The target was a DUF937 domain-containing protein.

Target sequence: MFEPIVNAIKGEFAEKAQSVLGLESAQIEPTLKCVSGSLVDTIKKQVFGGKLDDVIGLLTGANTADASNPLMGALSSGLIESFTSRMSMDDAQAQKITDFTVPFAIEKIVEKFKESGNTADLDGFASFIGIDKNILKSVSGGLGGFFGNMFG

Starting minibinder: MSKEKKIAIVIIIAFLIQFAIFMGDADYYEEFVKKNGGKKLDSDSIVELSLKEGMKILEEMEKAEKN

A model of the two together, with the target as the first chain:
Amino acid sequence: MFEPIVNAIKGEFAEKAQSVLGLESAQIEPTLKCVSGSLVDTIKKQVFGGKLDDVIGLLTGANTADASNPLMGALSSGLIESFTSRMSMDDAQAQKITDFTVPFAIEKIVEKFKESGNTADLDGFASFIGIDKNILKSVSGGLGGFFGNMFG
Amino acid sequence: MSKEKKIAIVIIIAFLIQFAIFMGDADYYEEFVKKNGGKKLDSDSIVELSLKEGMKILEEMEKAEKN
């Protein structure tokens, strides 16, 4: 399920890297790694920082993914920090790449989730990423007990 | 923290790990290959291992809050 999302993100980076984003061919792969690492780190911080429901709403499409959503600001700030500190990008380039990347990535996740036909809630999102009864049975003891009521 | 919140956190973290693997994060991929007995990962193995890693991360965060 992740291939359509990732292929869309990588495709847009490849298409726009030199003409719009100011990236040379050698910078594309490191930039994408920085994007994925920053999104992981930022969302993890928000989840453990008490924003779990807001994250669920963002990723499922229940909340609008625009400038009024504080999570979009958090994602943008985290990515700019990663670009400037890890890749030594100047602020202007980091901002330009971030302004394109953050909305695009979230929109693709939400778009593909909505296309999956799963319910727009946590249960539907779990199914979207491949969690089912067979996976829970094969993970001995802990996940089966942990998730038992969810699929029950 | 409630059981429902713990389940949700693990699902979100599992999503993030899978996302990173598909974006080409070799560190997660190589770690999961080792946990899979050195064999190539299939989609079910990636889901299973990402869930286990998410549970580990949640447990570590709960332990850090206590200290």

All structures and binding effects described here were computed, not measured.

## Mutant 1: L16R and K52R

L16R with K52R likely made the binder far looser than the starting design, our first baseline. Binder Leu16, in helix 1, had rested against target Val40 and Ile43, while Lys52, in helix 3, only grazed the target. The mutant could not be placed reliably. I suspect the charge forced into a hydrophobic patch, though the changes were not separated.

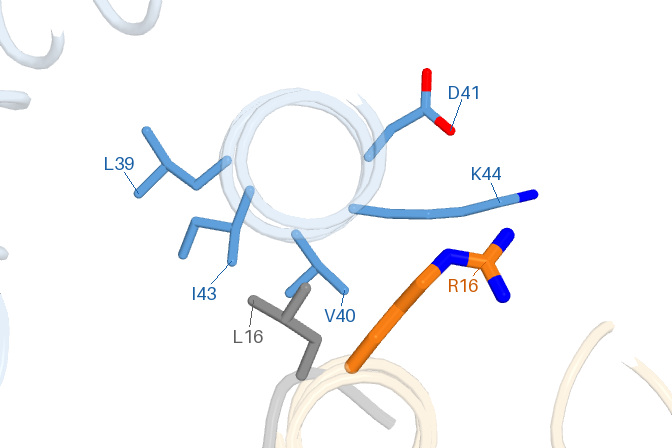
L16R, with the old side chain gray, the new one orange, and target residues including Val40 and Ile43 blue. Here and below, any dashes link polar atoms that lie close in one sampled model; the description keeps to bonds found in a majority of the models.

## Mutant 2: I11W and I13V

Following I11W and I13V in helix 1, the binder was predicted to bind more weakly. Binder Trp11 kept target Leu122 and Ala126 and hydrogen-bonded to the Leu122 backbone, but gave up target Phe147 and Met150. Shortening binder Ile13 removed a glancing contact with target Phe48. Either change could have been responsible.

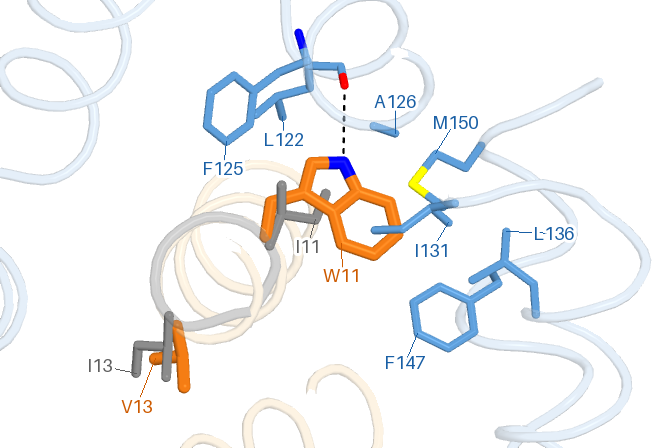
I11W and I13V, with target Leu122, Phe125, Ala126, Phe147 and Met150.

## Mutant 3: S43K

With S43K, predicted binding stayed about level. Neither serine nor lysine at this helix 3 position made lasting contact with the target, which probably explains the indifference. The baseline stood.

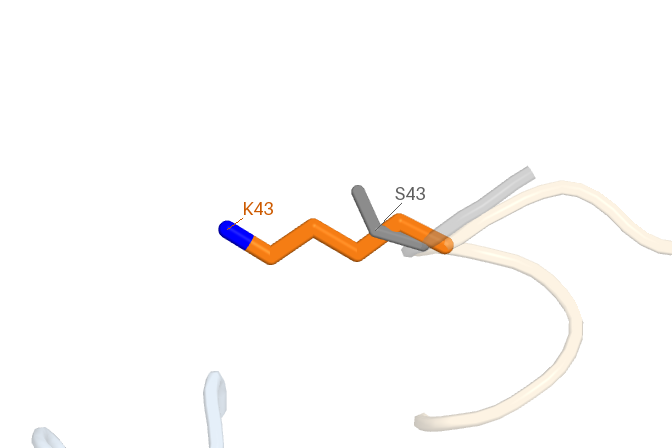
S43K, with no target residue near enough to draw.

## Mutant 4: M23F and D25N

M23F with D25N was likely beneficial for binding. At the end of helix 1, binder Phe23 kept methionine's contacts with target Val6, Leu32 and Ser36 and added Ile9, Lys10, Phe13 and Val35, apparently filling a largely hydrophobic pocket more completely. In the following loop, binder Asn25 hydrogen-bonded to target Ser36, where aspartate had found no steady partner. Either could have helped, and both entered the baseline.

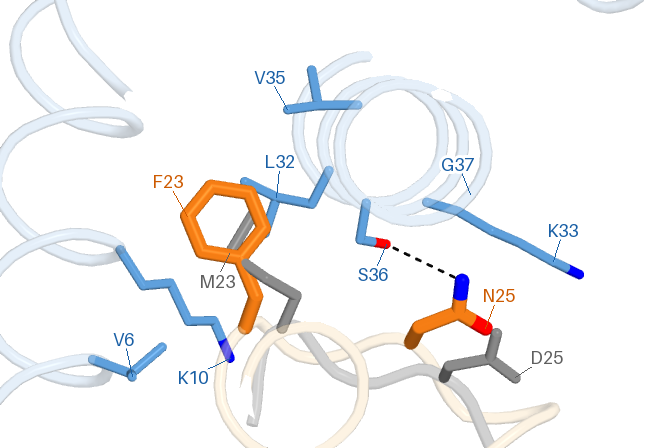
M23F and D25N beside target Val6, Lys10, Leu32, Val35 and Ser36.

## Mutant 5: I12W

I12W likely made the binder much looser than the baseline. Midway along helix 1, binder Ile12 had leaned on target Phe125; tryptophan also reached target Leu52, Val55, Ile56 and Leu59. However, binder Ile9 lost target Phe48, and binder Leu16 lost target Leu39. The bulky ring may have wedged its neighbours away.

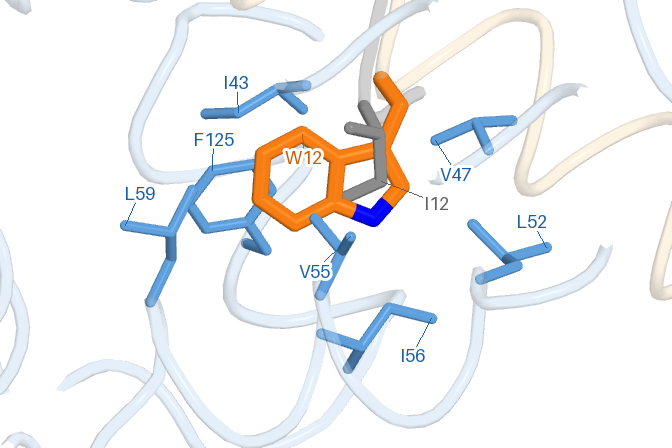
I12W among target Leu52, Val55, Ile56, Leu59 and Phe125.

## Mutant 6: F23R

Following F23R, the binder was expected to bind far more weakly. Binder Phe23 had nestled among target Val6, Ile9, Phe13, Leu32 and Val35, and with arginine no trustworthy complex emerged. Those side chains presumably offered a charged group little compensation for shedding its water.

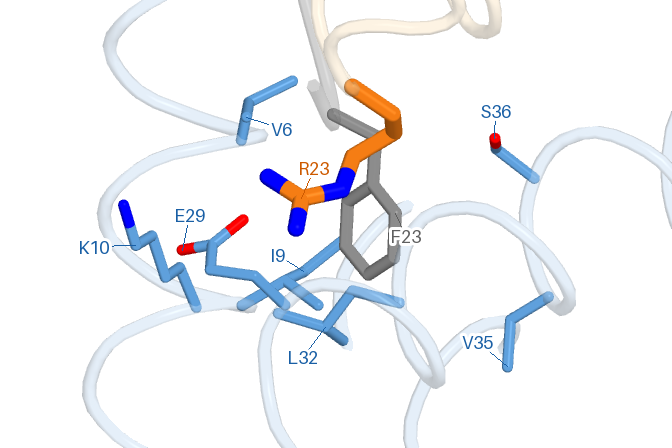
F23R with target Val6, Ile9, Lys10, Leu32 and Val35.

## Mutant 7: G24Y and V47Y

With G24Y and V47Y, computed binding went down. In the binder's loop, Gly24 had only brushed target Lys10, whereas Tyr24 hydrogen-bonded to target Glu29. In helix 3, Tyr47 traded valine's contacts with target Gly130, Ile131 and Ile135 for a hydrogen bond to the target's Phe2 backbone. The new bonds seemingly did not repay the lost packing.

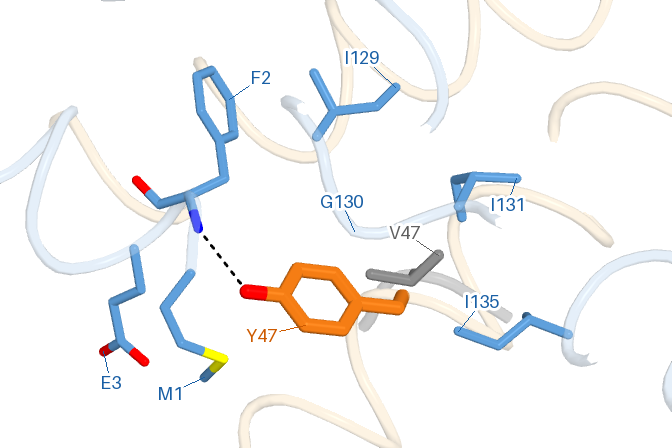
V47Y near target Phe2, Gly130, Ile131 and Ile135.

## Mutant 8: L51Y

L51Y was likely favorable for binding and joined the baseline. In helix 3, binder Leu51 had touched target Ile131, Leu143 and Phe147; tyrosine kept Ile131 and exchanged the others for Leu136 and Val139. Binder Ile13 and Leu16 also picked up target Lys44. The hydroxyl showed no hydrogen bond to the target, so I would guess the ring's shape suited this hydrophobic surface.

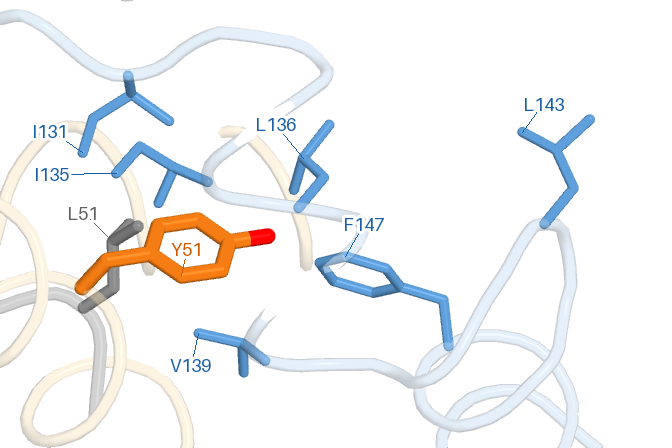
L51Y with target Ile131, Leu136, Val139, Leu143 and Phe147.

## Mutant 9: I12K

I12K likely produced a far looser binder. In the baseline, binder Ile12 now lay against target Val55, and the lysine mutant had no dependable placement. Burying a charge there was probably costly. Taken with I12W, this suggested a site suited to a hydrophobic side chain of moderate size.

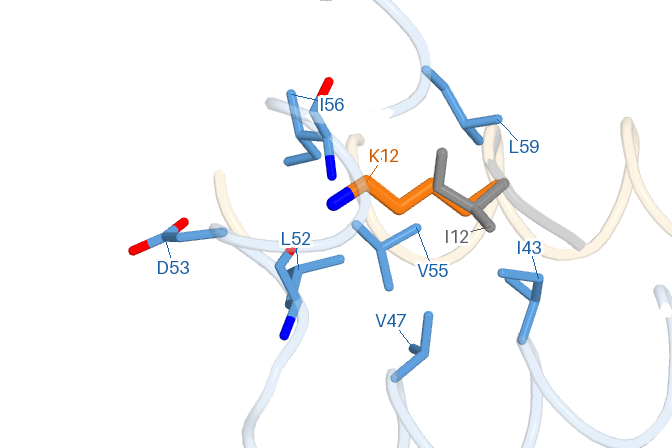
I12K laid onto the earlier design's pose, amid target Val47, Leu52, Val55 and Ile56.

## Mutant 10: Y28Q

Following Y28Q, the binder was predicted to hold the target much more weakly. Binder Tyr28, in helix 2, had covered target Val40, whereas glutamine made no stable contact. Binder Asn25 also lost target Lys33 and its hydrogen bond to target Ser36, so the ring may have helped brace the adjoining loop.

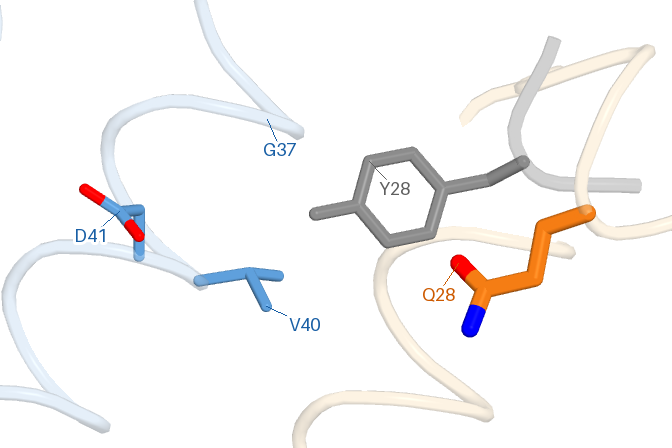
Y28Q beside target Gly37, Val40 and Asp41.

## Mutant 11: A8V and A14L

With A8V and A14L, modelled binding fell sharply. In helix 1, Val8 kept alanine's contacts with target Leu52 and Leu122 and added Ile56. Binder Leu14 met target Ile131, where alanine had merely skimmed Ile129, while binder Tyr51 lost target Leu136. Crowding was plausible, but I could not assign it to either change.

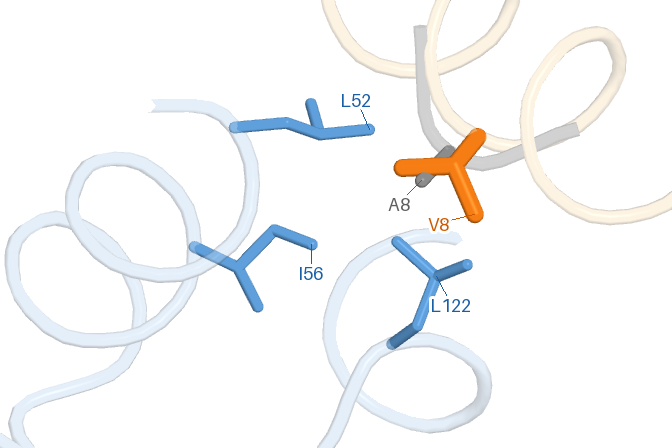
A8V with target Leu52, Ile56 and Leu122.

## Mutant 12: F19M and S43K

F19M with S43K was likely very detrimental to binding. Binder Phe19, in helix 1, had spanned target Val6, Leu39 and Ile109; methionine retained only Ile109. Although S43K had looked neutral earlier, binder Ser43 now hydrogen-bonded to target Glu3, and lysine lost that bond. Both changes could therefore have contributed.

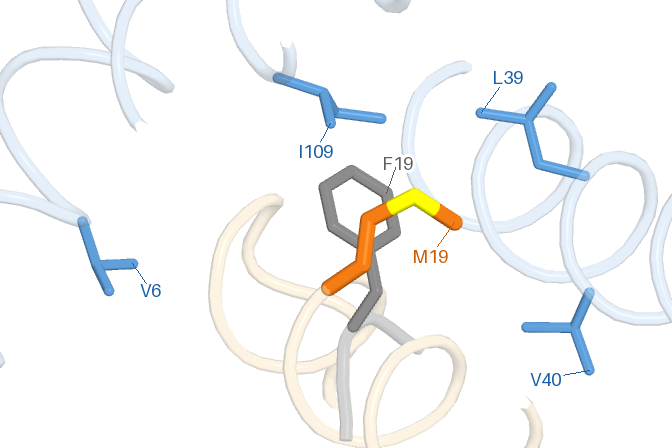
F19M among target Val6, Leu39, Val40 and Ile109.

## Mutant 13: F22Y

F22Y likely made the binder tighter, and it was carried into the baseline. Near the end of helix 1, either ring lay against target Phe2, Glu3 and Val6, so the local contacts did not explain the gain. Elsewhere, contacts came and went: binder Asp27 gained target Lys33, for example, while binder Tyr51 lost target Ile131 and Leu136.

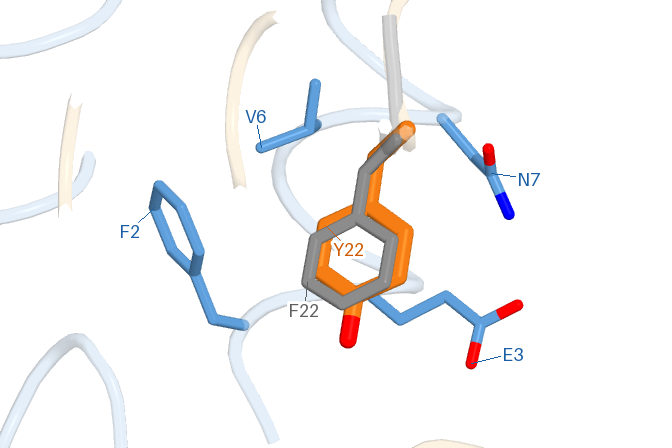
F22Y beside target Phe2, Glu3, Val6 and Asn7.

## Mutant 14: F15M

Following F15M, the binder was expected to bind much more weakly. Binder Phe15, in helix 1, had sat among target Phe2, Leu59, Ile109, Phe125 and Ile129. Methionine kept all but Ile109, and binder Ser43 lost its hydrogen bond to target Glu3. A flexible chain probably filled this partly aromatic pocket less well than a rigid ring.

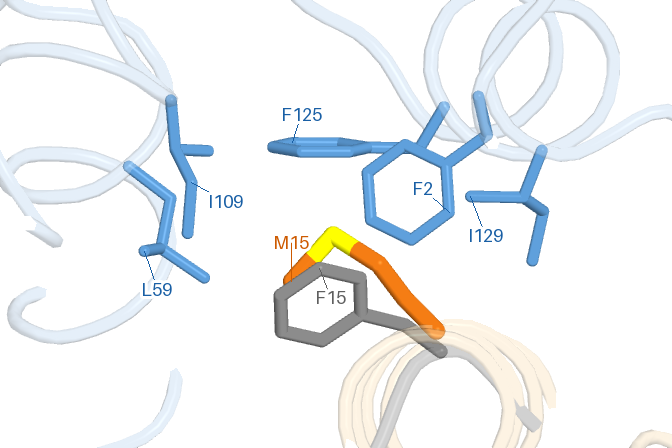
F15M among target Phe2, Leu59, Ile109, Phe125 and Ile129.

## Mutant 15: L16I

With L16I, predicted binding declined. Both isomers reached from helix 1 to target Leu39, Val40 and Ile43, but more distant contacts slipped, including binder Asn25 with target Lys33 and binder Ser43 with target Glu3. Branching nearer the backbone may have altered how the helix sat.

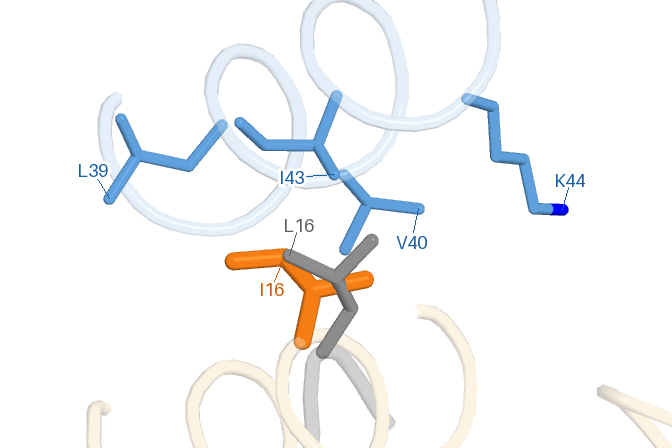
L16I with target Leu39, Val40, Ile43 and Lys44.

## Mutant 16: Y22A and Y51L

Y22A with Y51L was likely very harmful to binding. Binder Ala22 retained target Val6 but lost Phe2 and Glu3. Binder Leu51 returned to target Ile131, Leu143 and Phe147, leaving tyrosine's partners Ile135 and Val139. Removing one ring and reversing an earlier predicted gain could each have mattered, and neither change was kept.

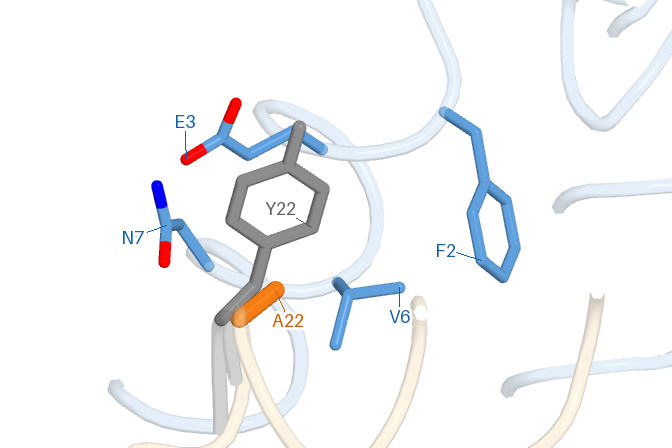
Y22A beside target Phe2, Glu3, Val6 and Asn7.

## What the predictions favor

The best design was mutant 13, carrying M23F, D25N, L51Y and F22Y. It was predicted to bind far better than the starting design, through a confidently modelled interface.

Final sequence: MSKEKKIAIVIIIAFLIQFAIYFGNADYYEEFVKKNGGKKLDSDSIVELSYKEGMKILEEMEKAEKN

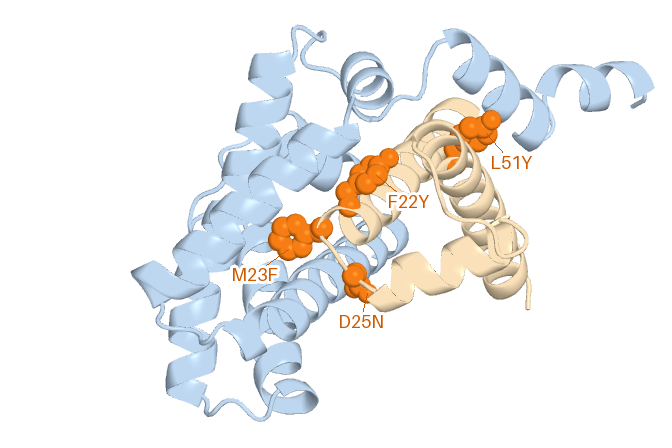
The whole final complex, with the target pale blue, the binder pale orange and side chains that differ from the start as orange spheres.

For this target, the predictions favor a closely fitted hydrophobic helix 1, with aromatic rings at binder positions 15, 19, 22 and 23. Phe15 faces target Leu59, Ile109 and Phe125; binder Phe19 bridges target Val6, Leu39 and Ile109; binder Tyr22 covers target Phe2 and Glu3; and binder Phe23 fills the pocket around target Ile9, Phe13 and Leu32. The case for phenylalanine over methionine at 19 and 23 rests on paired changes. Earlier in the helix, the preference is for isoleucine at 12, leucine at 16 and, less certainly, alanine at 8 and 14.

Beyond that helix, they favor binder Tyr28 against target Val40 and binder Tyr51 against target Ile135 and Val139. The modelled polar links, from binder Asn25 and Asp27 to target Ser36 and Lys33 and from binder Ser43 to target Glu3, look worth preserving, though none was tested alone. The predictions argue against positive charges at 12, 23 and probably 16, against tryptophan at 12, and against replacing the interface rings with smaller or more flexible side chains.